# Interface chemistry of a minibinder against sporulation protein YabP

A binder for this site must solve two chemical problems at once. Sporulation protein YabP, from Eubacteriales, presents strands that mix acidic side chains, hydrophobic side chains and exposed backbone, together with a largely nonpolar helix near its C terminus. The starting binder is a 90-residue, three-helix minibinder. All structures and binding outcomes here are computed, and none is measured.

Target sequence: MMENTDNMKHCLTLDERKCLRISGVTAVDDYNDSEIHAVTVCGRLLIKGEKLNIETLDLSLGELVLGGAVSVLAYSDDVQTKSVFKRLFSQ

Starting binder, the first lead: SEEEEAKEKLNELLKEYFKNLKKFKKAFKKYEKDKDDKDIRIELLKVLKKFMESIDELEVFVKKNNLKVRFPEEEIKGMEKLKKELEEAL

A model of the two together, with the target as the first chain:
Amino acid sequence: MMENTDNMKHCLTLDERKCLRISGVTAVDDYNDSEIHAVTVCGRLLIKGEKLNIETLDLSLGELVLGGAVSVLAYSDDVQTKSVFKRLFSQ
Amino acid sequence: SEEEEAKEKLNELLKEYFKNLKKFKKAFKKYEKDKDDKDIRIELLKVLKKFMESIDELEVFVKKNNLKVRFPEEEIKGMEKLKKELEEAL
Repeated sequence: MMENTDNMKHCLTLDERKCLRISGVTAVDDYNDSEIHAVTVCGRLLIKGEKLNIETLDLSLGELVLGGAVSVLAYSDDVQTKSVFKRLFSQ
Repeated sequence: SEEEEAKEKLNELLKEYFKNLKKFKKAFKKYEKDKDDKDIRIELLKVLKKFMESIDELEVFVKKNNLKVRFPEEEIKGMEKLKKELEEAL
């Protein structure tokens, strides 16, 4: 059964602070060696660390897998609007 | 190792993708506010083309190296539609 984005489940698993697996990701807004800015179905998620790298990015399935050394995971209650891509499809 | 080199190249390509995504977002925001401004449409088309080129480069590299990066087909189709509309208006 194909998962529907309206029913996406957000989960987060961090193994030894080195492998971070995230589901329910609807967008990634920014990425560099020290910060990743993700949008999830449960709010905006700021990820900070060192030598962060993306190992998997599948926004069709809502999956993001990161390597590196993770130091901060911070959620914010999102008052933000839709992603730019959703605005492209606003009909 | 070859795998480590591929991961490093992947992340270089992703950094370029996100750089171009930021530029596209800024240009699209201006376009949303004033869709009839010719200069805004020209700039958006320029930035959109660069962004789409960075996606194409990523997809080629990802396919060659069996890496796990995928973009939603809906987003790609949306960008192609916008590109066509901007080209026709110019």

## The strand face and the target helix

Design 1, with L to Y at position 14 and K to H at position 22, is predicted to bind more loosely than the current lead. In the lead's first helix, L14 rests against target Y31 and I54, while K22 forms a salt bridge with target D30. The variant has no reliable pose. A hydroxyl in a nonpolar site or the loss of a full positive charge could each be costly.

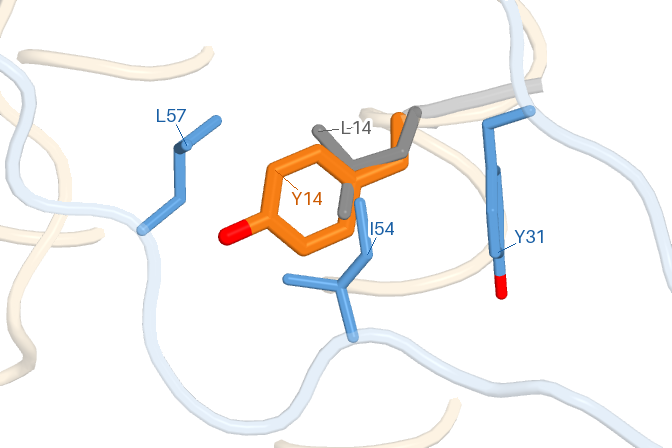
L to Y at position 14 beside target Y31, I54 and L57, with the old side chain gray, the new one orange and target residues blue. Here and below, any dashes link polar atoms that lie close in one sampled model; some don't hold up in repeat predictions, and the text doesn't count them.

For design 2, with F to M at position 28, R to M at position 70 and E to F at position 75, predicted binding is steady. Binder M28 keeps target V84 but loses L88, which binder F75 picks up, so the changes may offset each other. Binder M70 retains the backbone hydrogen bond to target L57, which needs no particular side chain, and adds one to L59.

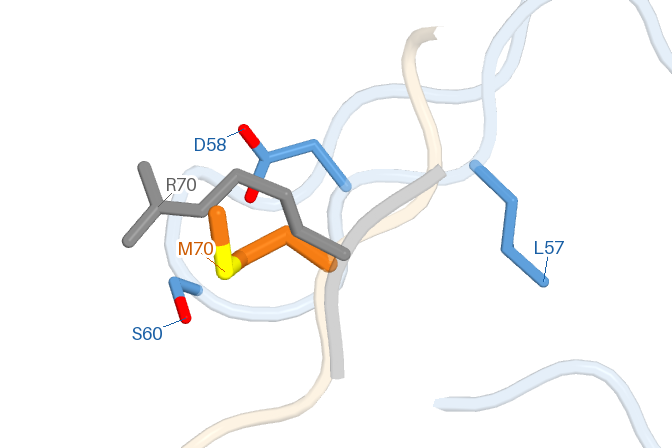
R to M at position 70, with target L57, D58 and S60.

Relative to the current lead, N to I at position 11, R to K at position 70 and E to Y at position 74 make the modelled interaction of design 3 weaker. Binder N11 hydrogen-bonds to target Y31 and the backbone of I54, which an isoleucine side chain cannot do. That is a plausible cause, but the variant cannot be placed with confidence, and replacing binder E74 beside target F89 may also matter.

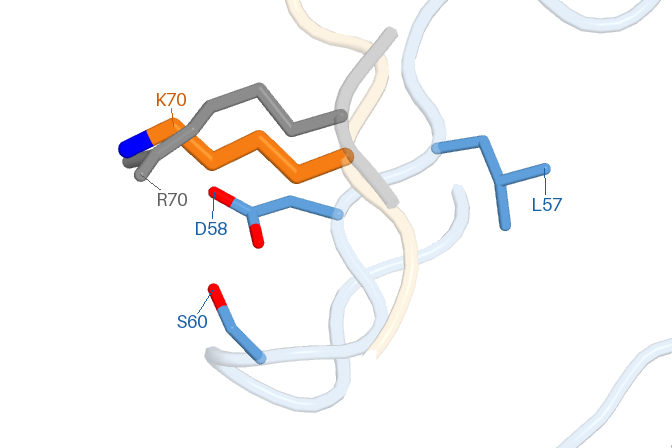
R to K at position 70, with target L57, D58 and S60.

Design 4 makes F to W at position 28 and F to Q at position 71, and predicted binding goes down. Binder F28 lies against target V84 and L88, whereas binder F71 only grazes target S60. Without a dependable pose, the contacts do not explain the loss.

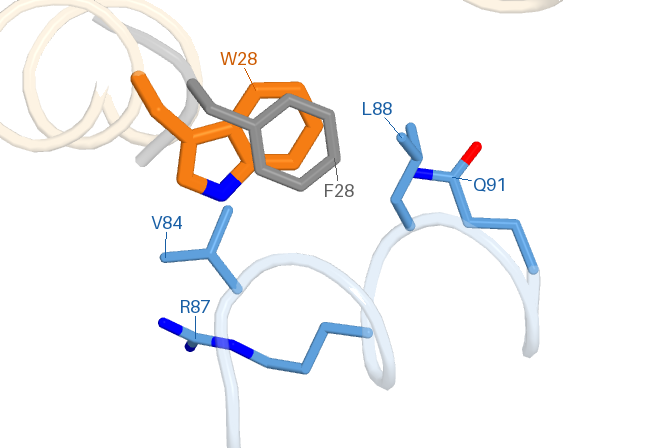
F to W at position 28, with target V84, R87, L88 and Q91.

Design 5, carrying K to A at position 15 and F to I at position 24, underperforms the current lead in predicted binding. Binder K15 lies along target Y31 and pairs with D33, and binder F24 covers target V84 and L88. The new pose is uncertain, but alanine cannot form the salt bridge, and isoleucine probably reaches less far than the ring.

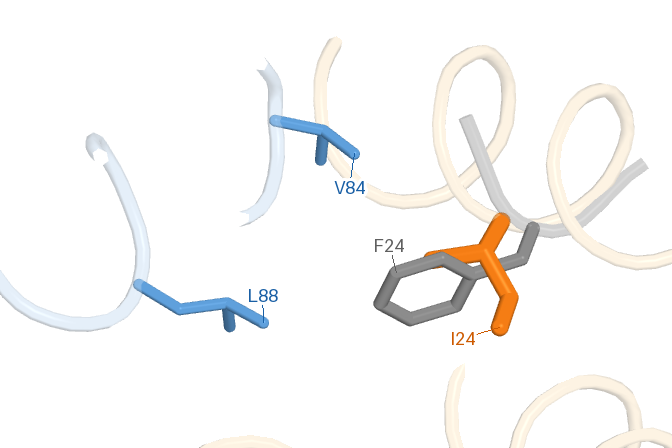
F to I at position 24, laid onto the earlier design's pose, with target V84 and L88.

## The patch around target Y31 and I54

Design 6, with F to W at position 18, F to Y at position 28 and E to T at position 75, is expected to bind more loosely. Binder W18 gives up target D30, reaches I54 and L57, and hydrogen-bonds to the backbone of V28. Binder Y28 and T75 keep their predecessors' partners, but L14 loses target Y31. The larger indole may disturb neighbouring packing despite its added contacts.

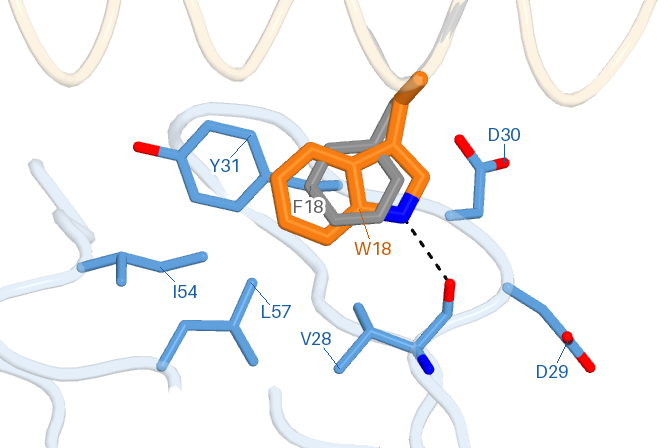
F to W at position 18, with target V28, D30, Y31, I54 and L57.

For design 7, with L to F at position 14 and E to N at position 75, computed binding is about unchanged. Binder F14 extends to target L57, while binder N11 loses its backbone partner at target I54 and binder N75 lacks the contact with target F89. The gains and losses may cancel.

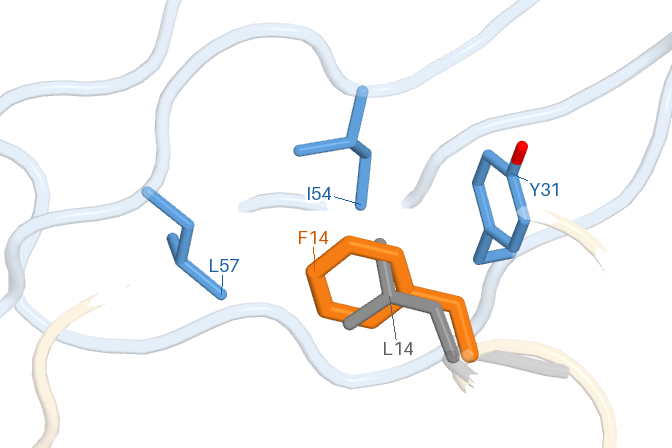
L to F at position 14, with target Y31, I54 and L57.

Compared with the current lead, N to V at position 11 and M to L at position 79 weaken the predicted interaction in design 8. Binder L79 meets target F85 as methionine does. Binder V11 still touches target Y31 but loses N53 and the hydrogen bonds, making it the likelier cause.

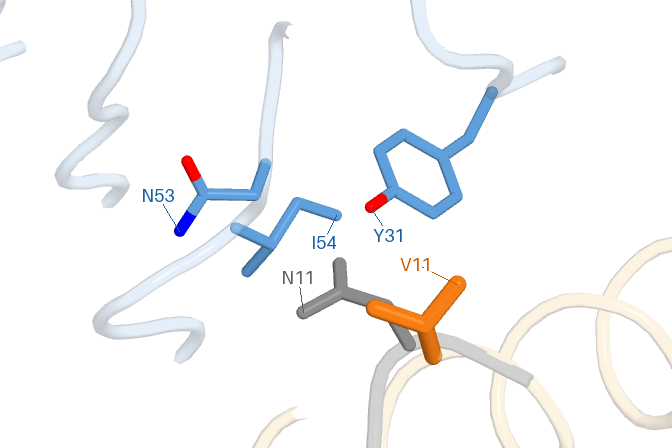
N to V at position 11, with target Y31, N53 and I54.

Design 9 makes L to Q at position 10 and K to E at position 77, and predicted binding stays flat. Binder position 10 only brushes the target with either residue, and position 77 makes no lasting contact. Their peripheral location probably explains why even a charge reversal is tolerated.

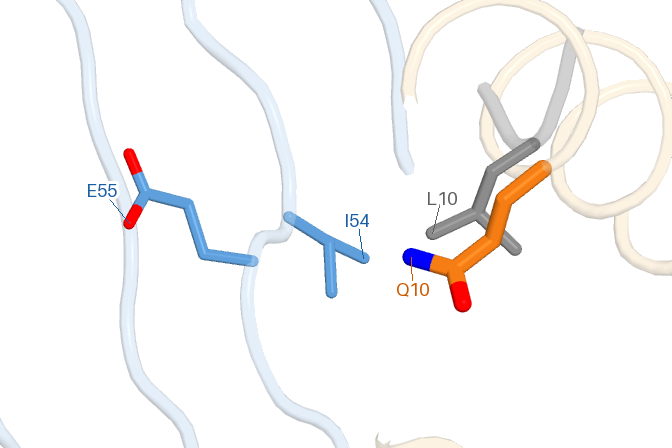
L to Q at position 10, with target I54 and E55.

Design 10, carrying L to N at position 10, N to Q at position 11 and G to A at position 78, roughly matches the current lead in modelled binding. Binder N10 makes no steady contact, Q11 preserves the hydrogen bonds to target Y31 and I54, and A78 settles against target L88 and F89. Packing lost at binder L14, L21 and F24 may offset that addition.

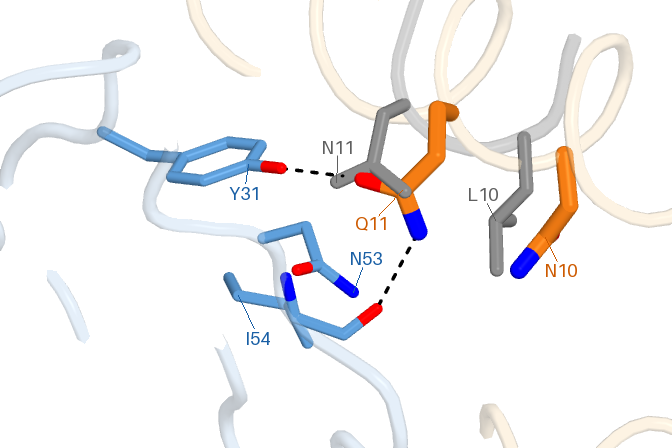
N to Q at position 11 and L to N at position 10, with target Y31, N53 and I54.

Design 11, with L to A at position 14 and E to D at position 74, is predicted to bind far more loosely. Both mutations shorten contacting side chains, and no trustworthy pose emerges. Alanine probably leaves a gap over target Y31 and I54, although reduced reach toward target F89 may contribute.

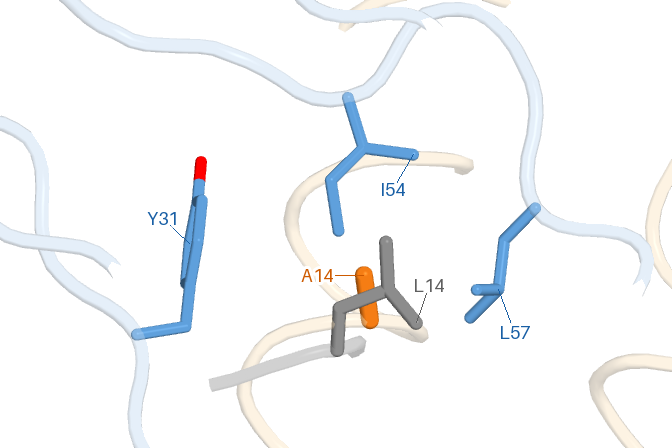
L to A at position 14, with target Y31, I54 and L57.

For design 12, with N to Q at position 11 and M to L at position 79, predicted binding improves, and it replaces the starting binder as the current lead. Binder Q11 keeps the hydrogen bonds to target Y31 and the I54 backbone, and binder L79 stays on target F85. Design 8 differs only at position 11, so glutamine is favored over valine, probably for those bonds. The gain over the start cannot be assigned to either mutation alone.

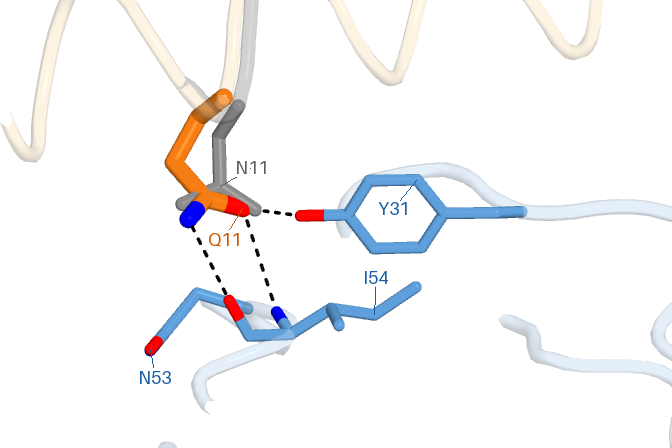
N to Q at position 11, with target Y31, N53 and I54.

## The strand edge and the C-terminal helix

Relative to the current lead, K to A at position 25, R to I at position 70 and G to A at position 78 leave the computed interaction of design 13 about as strong, and the lead stands. Binder A25 and I70 give up salt bridges to target D29 and D58, respectively, though the backbone bond to L57 survives. New packing of binder A78 against target L88 and F89 may compensate.

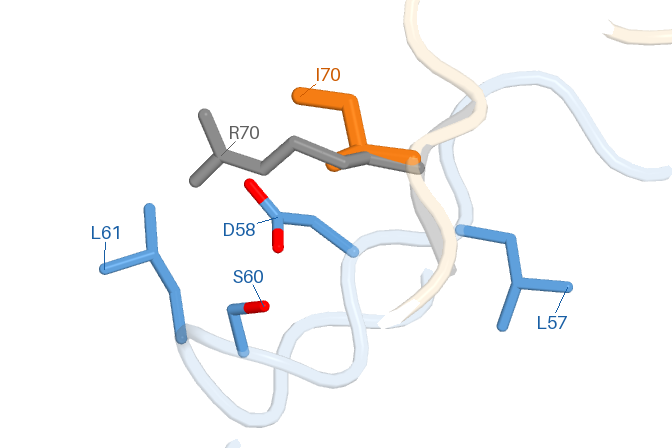
R to I at position 70, with target L57, D58, S60 and L61.

Design 14 makes F to I at position 71 and G to A at position 78, and predicted binding goes up, so both are carried forward. The methyl of binder A78 turns a glancing approach to target L88 and F89 into packing, and alanine generally stabilizes helices. Binder I71 loses the faint contacts of F71. Because A78 also appears in designs that only tie, it cannot take sole credit.

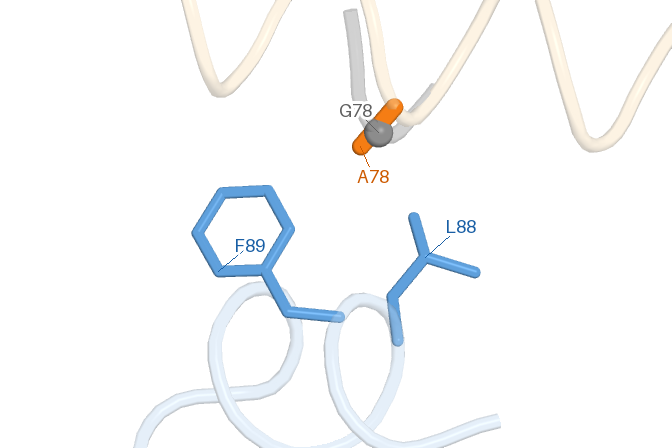
G to A at position 78, with target L88 and F89.

Design 15, carrying E to Q at position 32, E to R at position 75 and A to V at position 78, falls short of the current lead in predicted binding. Binder Q32 loses the salt bridge to target R87, and position 75 shifts from target F85 to F89. Binder V78 keeps alanine's partners, but L82 loses target L88. Lost charge pairing and crowding are both plausible causes.

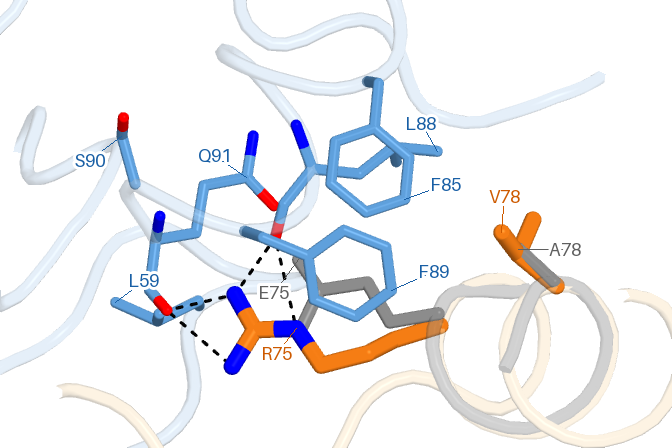
E to R at position 75 and A to V at position 78, with target L59, F85, L88 and F89.

Design 16, with K to A at position 25, K to T at position 29 and K to R at position 35, is predicted to bind more tightly and becomes the lead. Binder T29 hydrogen-bonds to target R87, where lysine has no stable partner, and binder F28 now meets that arginine too. Binder A25 keeps target V84 but loses D29, and binder R35 lacks lysine's hydrogen bond to target Q91. Closer engagement of target R87 may outweigh these losses.

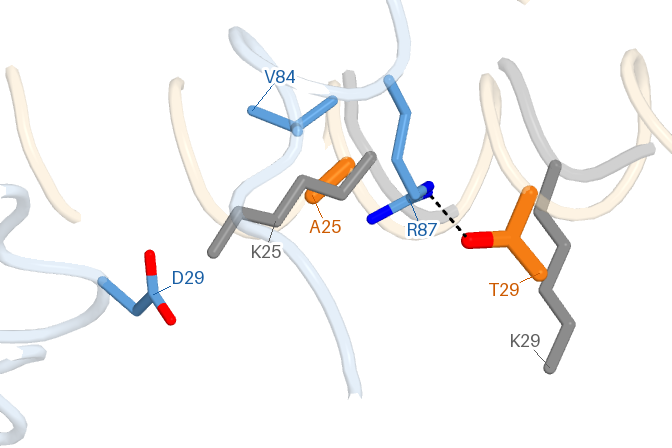
K to A at position 25 and K to T at position 29, with target D29, V84 and R87.

## The whole interface

Design 16 is the best overall, with a confidently modelled interface and far better predicted binding than the start. It accumulates Q11, A25, T29, R35, I71, A78 and L79.

Final binder: SEEEEAKEKLQELLKEYFKNLKKFAKAFTKYEKDRDDKDIRIELLKVLKKFMESIDELEVFVKKNNLKVRIPEEEIKALEKLKKELEEAL

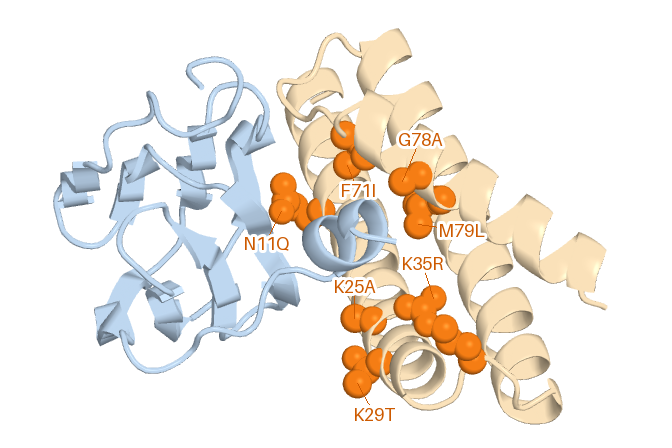
The final complex, with the target pale blue, the binder pale orange and side chains that differ from the start as orange spheres.

On the strand face, the predictions favor a hydrogen-bonding amide at binder position 11 and substantial hydrophobic residues at 14 and 18, over target Y31 and I54. Binder K15 and K22 complement target D33 and D30. The binder loop at 68 and 70 pairs with target L57 through its backbone, and position 70 accepts methionine or isoleucine in the combinations tried.

Against the target helix, the predictions favor nonpolar cover of V84, F85, L88 and F89 by binder F24, F28, F51, L79 and L82, with a small alanine at 78. Binder T29 and E32 give target R87 a hydrogen bond and a countercharge.

The changes to avoid are inferred from combined mutations, so each is provisional. They are chiefly nonpolar branched residues at binder position 11, alanine or tyrosine at 14, tryptophan at 18 or 28, valine at 78, and removal of the charges at 15, 22 or 32.